# Recognition of Rpo4 by a minibinder

The target is Rpo4, a subunit of the DNA-directed RNA polymerase of Candidatus Altarchaeales. Its site combines an extended N-terminal segment, whose backbone can pair with a strand, and a helical surface of hydrophobic side chains bordered by charged ones.

Target sequence: MKITEKNLTTLSHVREILLEREKLAIDGEPMTDDQKKLLNYANKFSKLSVRDTKELQKKLKEVNGYLSDAQIVKITDMLPKNIDEVRAIFSKDEKFNYNTDELKQILDCVALYM

Starting binder, 64 residues: MIKEDLNRILIASKHRPPAIKKLFGGDDDDDDEEEIRRLHRELYIYVYKAVDDDGDDVLAIVIV

This is the structural model for those sequences.
């Protein structure tokens, strides 16, 4: 098996992939147990549509160009409501070094999709 | 996403912490959702596009 691409992704994208796989199972091979379990997880915890996820990711990058892809993915998956929640998400991330004004800008973006 | 990728989806985890094990166990234990959300802070999901030995497209979703 040869890997051609590797992309960090969001729960909303995982849900979209597995929902489309579920449609194919109607007339074809059933979903595996692992596929069903991950879809159930993504259905429970995905908060935004793929479209809204992509829009939020773009806005986050625009307000703070230093945010990494990994940081943006976590923000879009978790949708923090306040500064304490943002700090909790990134408590182990030594590269998450943003002042209060920068954190408020992130939260203002997130609030548009809540 | 193309149809061939969707027909061959592999699910893998490089780590099996208790929350991931509970997720794949399929239990309906709703009182653990907040703990699972907290554990999700530490997880990353990757989508891999791959080609198998027969030249067929494969999509893998990998939890790290």
């Amino acid at each position: 098996m040869k890997i051609t691409e590797k992309n960090l992704t969001t729960l909303s994208h995982v849900r979209e992939i597995l929902l489309e796989r579920e449609k194919l199972a109607i007339d074809g091979e059933p979903m595996t147990d692992d596929q069903k379990k991950l879809l159930n997880y993504a259905n429970k915890f995905s908060k935004l549509s793929v479209r809204d996820t992509k829009e939020l990711q773009k806005k986050l990058k625009e307000v703070n160009g230093y945010l990494s892809d990994a940081q943006i993915v976590k923000i879009t998956d978790m949708l923090p409501k306040n500064i304490d929640e943002v700090r909790a998400i990134f408590s182990k991330d030594e590269k998450f070094n943003y002042n209060t004004d920068e954190l408020k800008q992130i939260l203002d973006c997130v609030a548009l999709y809540m | 996403m193309i149809k061939e990728d969707l027909n061959r989806i592999l699910i893998a985890s490089k780590h099996r912490p208790p929350a991931i094990k509970k997720l794949f166990g399929g239990d309906d234990d709703d009182d653990d959702e907040e703990e699972i959300r907290r554990l999700h802070r530490e997880l990353y999901i990757y989508v891999y596009k791959a080609v198998d030995d027969d030249g067929d497209d494969v999509l893998a979703i990998v939890i790290v």

All structures and outcomes here are computed, not measured, and real binding may differ. Each mutant is made from the incumbent, the best design so far, and compared with it.

## 1. F24L and L43T

Introduced into the binder, F24L and L43T improve predicted affinity, and both are carried forward. Binder Phe24 lies against the target's Lys37, whereas leucine reaches target Leu38 and Tyr41, plausibly better partners for a hydrophobic side chain. Binder position 43 keeps its backbone hydrogen bond to target Lys74. Neither edit can be credited alone.

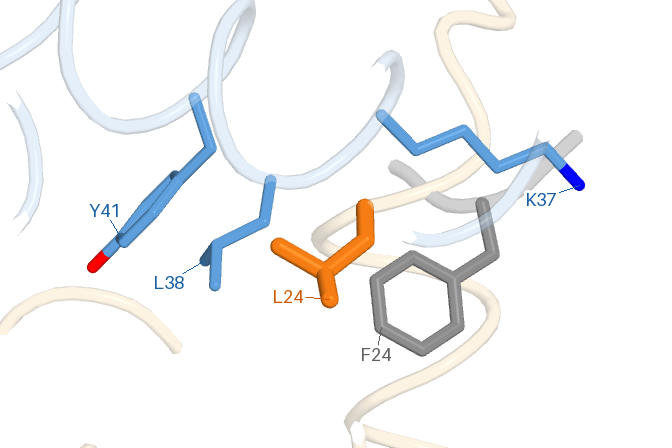
F24L beside target Lys37, Leu38 and Tyr41, with the old side chain gray, the new one orange and target residues blue. Only one of the repeated predictions is pictured each time, with dashes for its possible hydrogen bonds; the discussion ignores those that don't recur across predictions.

## 2. A50N and V51D

Applied to the incumbent, A50N and V51D disfavor modelled binding. In the binder's second strand, Ala50 rests on target Met1 and Ile3, while binder Val51 pairs with the backbone of target Lys2. Asparagine only grazes this segment, and aspartate meets target Thr4 without the pairing, suggesting that the strand's end loosens.

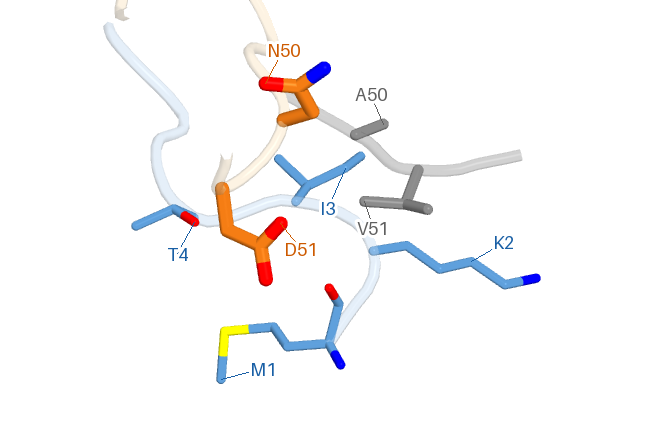
A50N and V51D beside target Met1, Lys2, Ile3 and Thr4.

## 3. I2E, I45L and K49I

The mutant with I2E, I45L and K49I is a better predicted binder than the incumbent and replaces it. Binder Leu45 retains backbone pairing with target Thr9 and contact with Val14, but its side chain moves from Thr9 to Leu11, perhaps a better hydrophobic fit.

The gain comes although K49I surrenders backbone bonds to target Thr4 and Glu5 and a salt bridge to the latter. Binder position 2 makes no lasting contact either way.

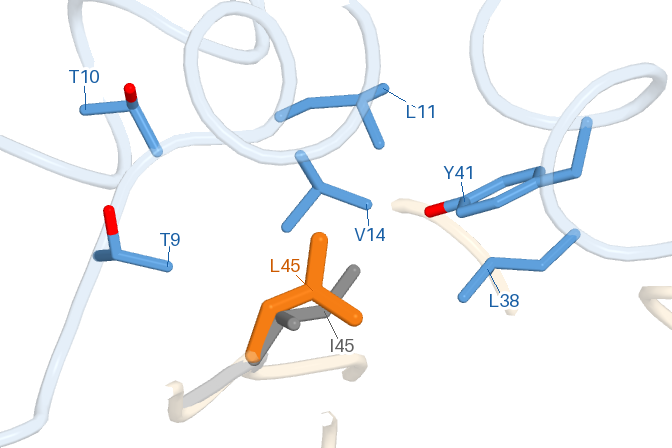
I45L among target Thr9, Leu11, Val14, Leu38 and Tyr41.

## 4. L24Q, Y44W and Y48L

With L24Q, Y44W and Y48L introduced, computed affinity is severely compromised. Binder residue 24, now polar, leaves target Leu38 and Tyr41 for Lys37, which may cost hydrophobic burial. The tryptophan adds contact with target Ala70, and binder residue 48 moves from target Met1 and Asn7 to Ile3 and Lys6. Either could share the blame.

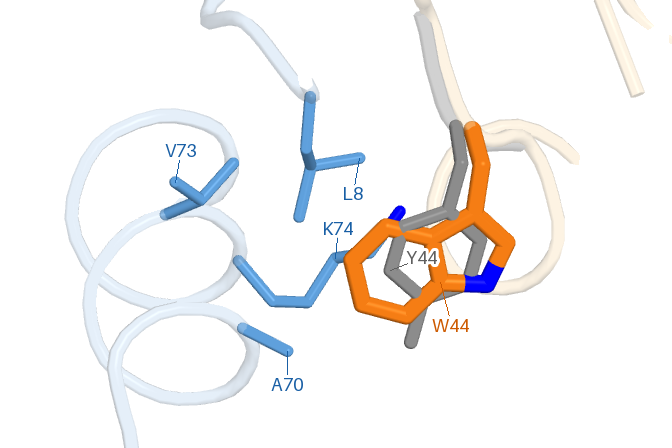
Y44W beside target Leu8, Ala70, Val73 and Lys74.

## 5. K3L, E42D and Y44E

Together, K3L, E42D and Y44E strongly disfavor predicted binding. Binder Tyr44 sits against target Leu8 and Lys74, which glutamate scarcely reaches, so an opposite charge near the lysine seems a poor substitute for a ring. Binder Leu3 gains contact with target Ile17, while binder position 42 remains peripheral.

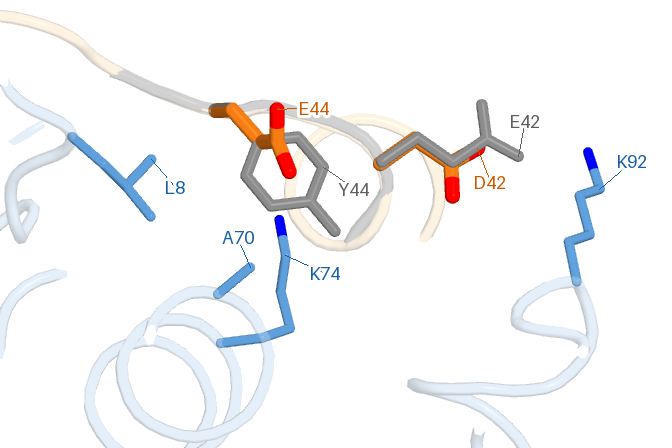
Y44E and E42D with target Leu8, Ala70, Lys74 and Lys92.

## 6. I11L and L45E

The I11L and L45E mutant is expected to bind far worse than the incumbent. It cannot be placed reliably on the target, so its contacts are unknown. A carboxylate facing target Leu11 and Val14 would probably be costly to bury, though altering binder Ile11 could also disturb packing against target Asp34, Gln35 and Leu38.

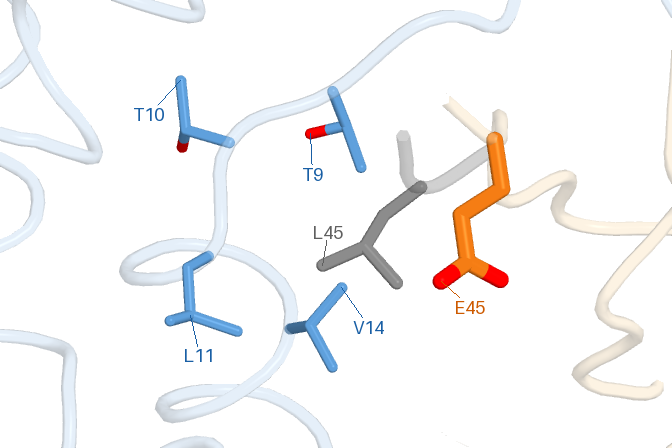
L45E, laid onto the earlier design's pose, beside target Thr9, Thr10, Leu11 and Val14.

## 7. R41L, E42Q and Y46H

Introducing R41L, E42Q and Y46H sharply lowers modelled affinity. The binder shifts, and its residue 41 loses the backbone hydrogen bond to target Lys74. Binder His46 keeps target Leu8 but lacks the tyrosine's contacts with Ile3 and Asn7, while binder Gln42 only brushes target Ala88. Both helix and strand may be less well seated.

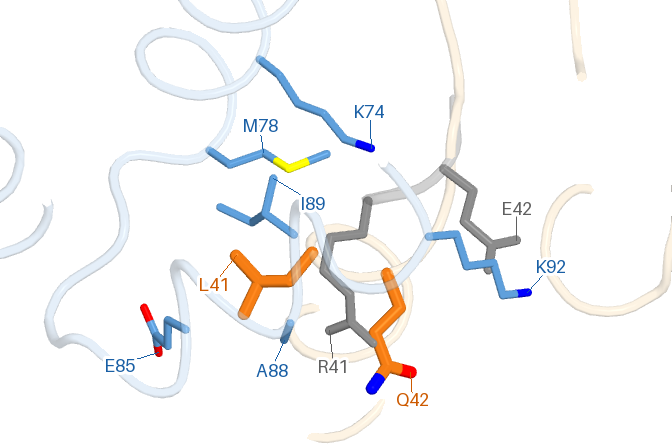
R41L and E42Q near target Lys74, Met78, Glu85, Ala88 and Ile89.

## 8. K3H, I36R and R41F

Applied to the incumbent, K3H, I36R and R41F heavily disfavor computed binding. The contacts offer little explanation. Binder Phe41 keeps the arginine's partners and adds target Ala88, and binder Arg36 stays on target Phe45 while hydrogen bonding to Asn40. Binder position 3 loses only a glancing contact with target Leu24.

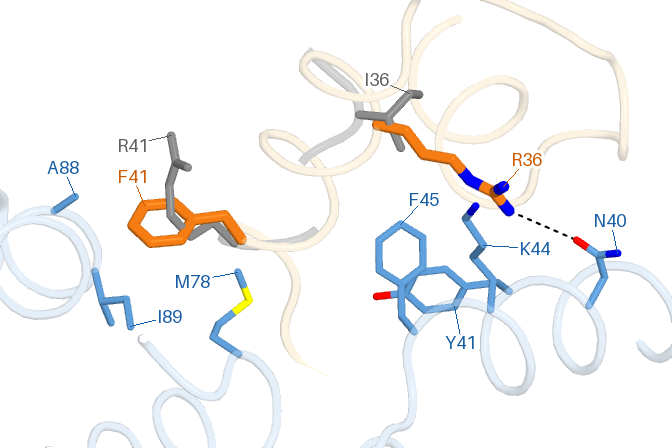
R41F and I36R with target Asn40, Phe45, Met78, Ala88 and Ile89.

## 9. Y44F and I61F

The Y44F and I61F mutant is a much worse predicted binder than the incumbent. Both positions keep their partners, with binder Phe44 adding target Ala70 and binder Phe61 adding target Ile17. More contact need not mean better fit: the ring at 61 may crowd target Val14, Leu18 and Leu38, or the lost tyrosine hydroxyl may matter.

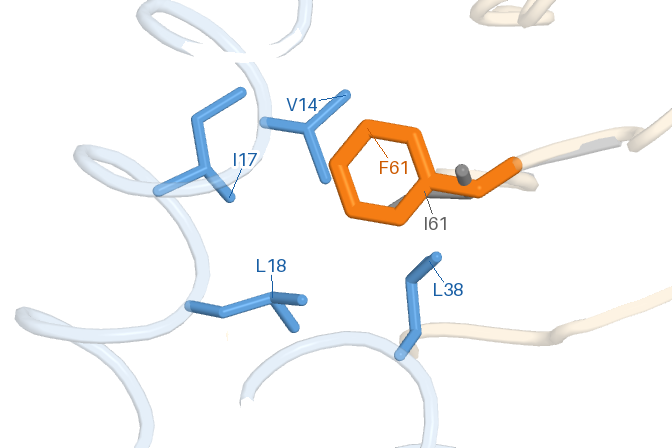
I61F among target Val14, Ile17, Leu18 and Leu38.

## 10. Y44N and V47I

Introduced into the binder, Y44N and V47I greatly compromise predicted affinity. The small, polar asparagine gives up the ring's packing on target Leu8 and Lys74. The pose changes, and binder residue 47 pairs with target Thr9 instead of Asn7, suggesting that the strand slips out of register.

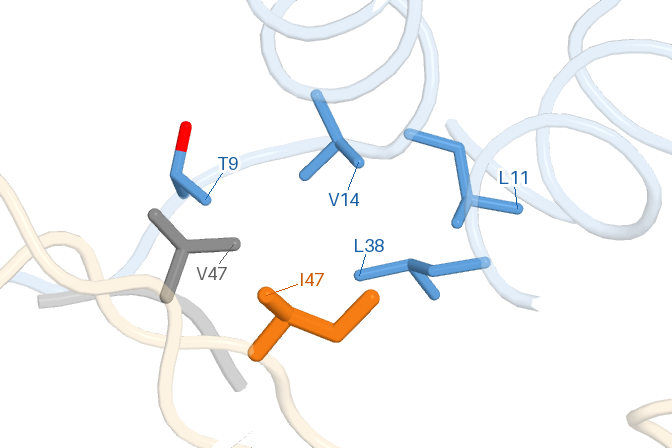
V47I, with the old binder laid onto the new pose, near target Thr9, Leu11, Val14 and Leu38.

## 11. I9H, V47I and L59F

The edits I9H, V47I and L59F strongly disfavor modelled binding. The binder moves, and its residue 9 loses packing on target Arg21 and a backbone hydrogen bond to Gln35. Binder Ile47 stays paired with target Asn7 this time, but neither it nor binder Phe59 holds target Ile17. Extra bulk may fit poorly there.

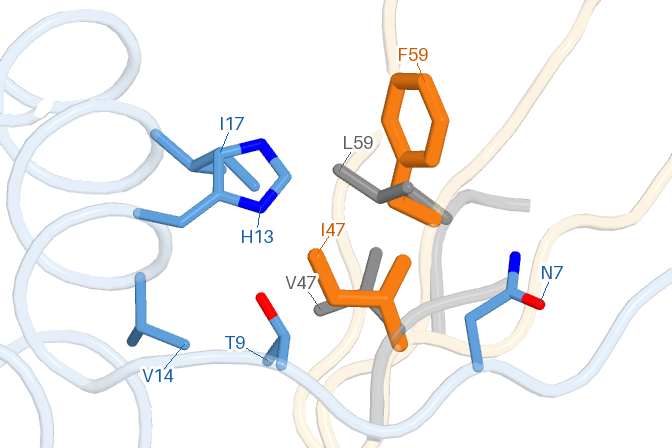
V47I and L59F with target Asn7, Thr9, His13, Val14 and Ile17.

## 12. L23Q, L24P and L45M

The mutant with L23Q, L24P and L45M is computed to bind far worse than the incumbent. No dependable pose emerges. It removes the binder leucines covering target Tyr41, and proline may distort their helix. The effect of methionine at binder position 45 cannot be separated from these changes.

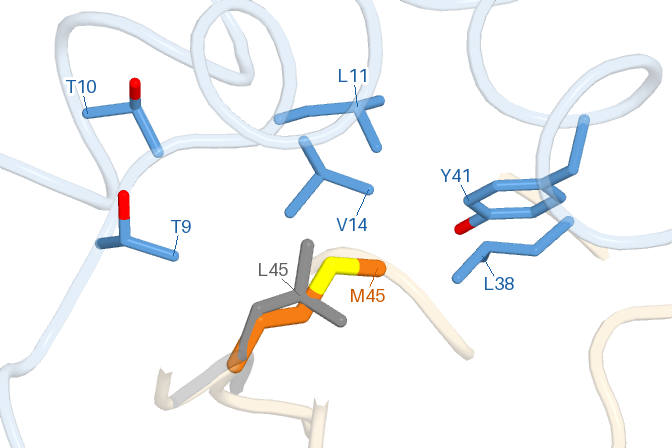
L45M with target Thr9, Leu11, Val14, Leu38 and Tyr41.

## 13. L10R, P18S and A60R

Introducing L10R, P18S and A60R improves expected affinity, and this mutant becomes the incumbent. None of these binder positions touches the target consistently, before or after, so direct contacts do not explain the gain. An effect on the binder's own fold or surface charge is possible.

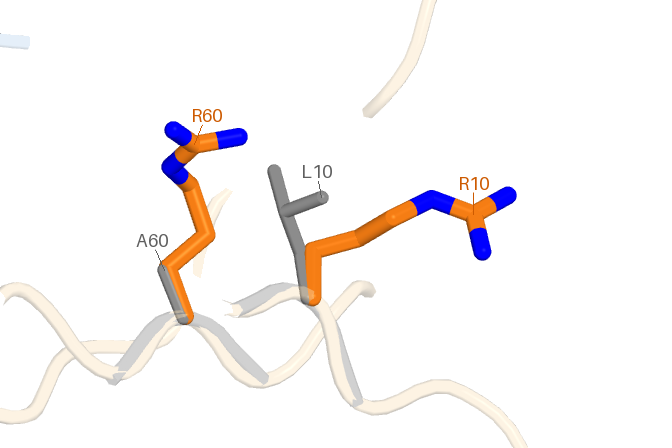
L10R and A60R, with no target residue close enough to be drawn.

## 14. I9L, Y48E and I49K

Applied to the incumbent, I9L, Y48E and I49K are roughly binding-neutral in the prediction and are not retained. Binder Leu9 preserves contact with target Arg21 and the backbone bond to Gln35. Binder Glu48 forms a salt bridge with target Lys6, and binder Lys49 restores pairing with target Thr4 and Glu5. Packing lost elsewhere, on target Phe45 and Ile17, may offset these additions.

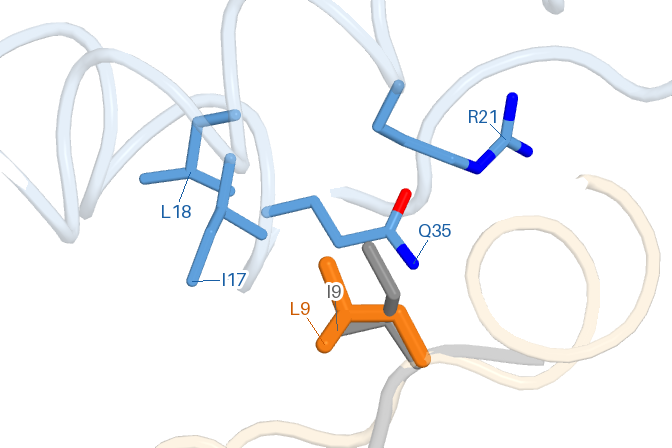
I9L beside target Ile17, Leu18, Arg21 and Gln35.

## 15. I9L, T43G and V62L

The mutant with I9L, T43G and V62L is a far poorer predicted binder than the incumbent. Binder positions 9 and 43 keep their contacts, while position 62 moves from target Ile3 to Lys6. Elsewhere, binder Leu23 and Leu24 release target Tyr41. Since the previous mutant tolerates I9L, suspicion falls on glycine's flexibility or the larger residue at 62.

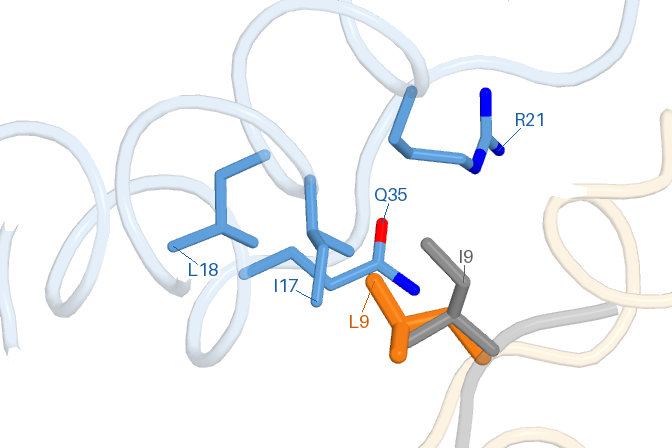
I9L in this mutant, with target Ile17, Leu18, Arg21 and Gln35.

## 16. H40R and I49K

With H40R and I49K introduced, modelled affinity is essentially conserved, and the incumbent stands. Like histidine, binder Arg40 lies against target Tyr41, Phe45 and Met78. It exchanges the hydrogen bond to Tyr41 for bonds with target Lys74 and Asp77, apparently an even trade. Binder Lys49 finds no stable partner here.

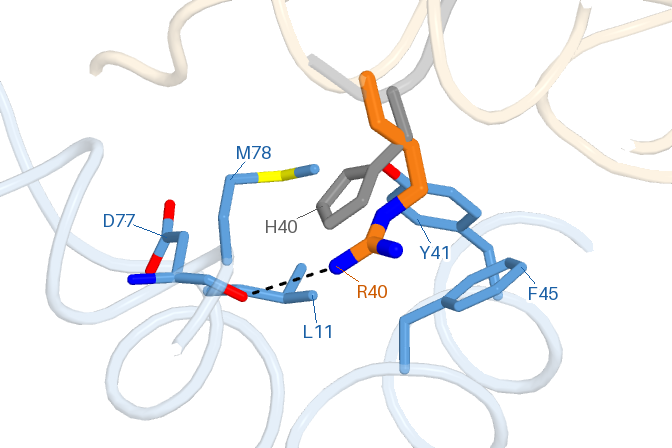
H40R among target Leu11, Tyr41, Phe45, Asp77 and Met78.

## 17. H40D, Y44F and L45I

Applied together, H40D, Y44F and L45I greatly disfavor predicted binding. Binder Asp40 still hydrogen bonds to target Tyr41 but loses the packing against it, Phe45 and Met78, and may be repelled by target Asp77. Binder Ile45 gives up target Leu11, and binder Phe44 keeps its ring contacts without the hydroxyl. Each could contribute.

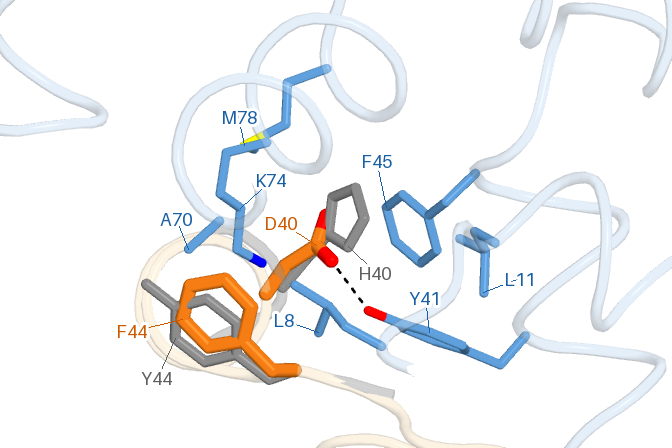
H40D and Y44F with target Leu8, Tyr41, Phe45, Lys74 and Met78.

## The resulting design

The best design is mutant 13, which carries I2E, L10R, P18S, F24L, L43T, I45L, K49I and A60R. It is predicted to bind far better than the starting design, with a confidently modelled interface.

Final sequence: MEKEDLNRIRIASKHRPSAIKKLLGGDDDDDDEEEIRRLHRETYLYVYIAVDDDGDDVLRIVIV

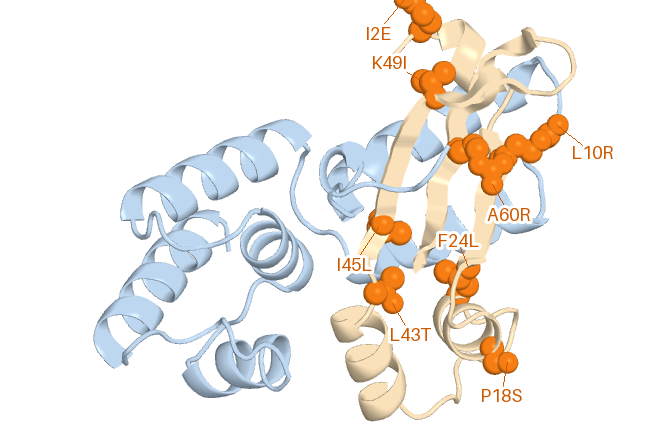
The final complex, with the target pale blue, the binder pale orange and side chains that differ from the start as orange spheres.

## What Rpo4 wants from a binder

The predictions favor a strand paired with target Thr9 and Asn7 through binder positions 45 and 47. Leucine at 45 reaches target Leu11 and Val14, and a compact valine at 47 meets target Ile17. Binder tyrosines at 44 and 46 cover target Leu8. Every mutant replacing binder Tyr44 fares much worse, although each carries other edits, so this preference, like the rest, is inferred.

On the helical surface, the predictions favor aliphatic side chains at binder positions 9, 11, 23, 24 and 61, covering target Val14, Arg21, Leu38 and Tyr41. Binder position 40 suits histidine or arginine, which can both pack and hydrogen bond. Arginine is preferred at binder position 41, against target Met78 and Ile89.

They argue against acidic residues at binder positions 40, 44 and 45, glutamine or proline at 24, and added bulk at 47, 59 and 61. Additional polar bonds from binder positions 48 and 49 bring no clear predicted benefit, so strand register and close hydrophobic fit take priority.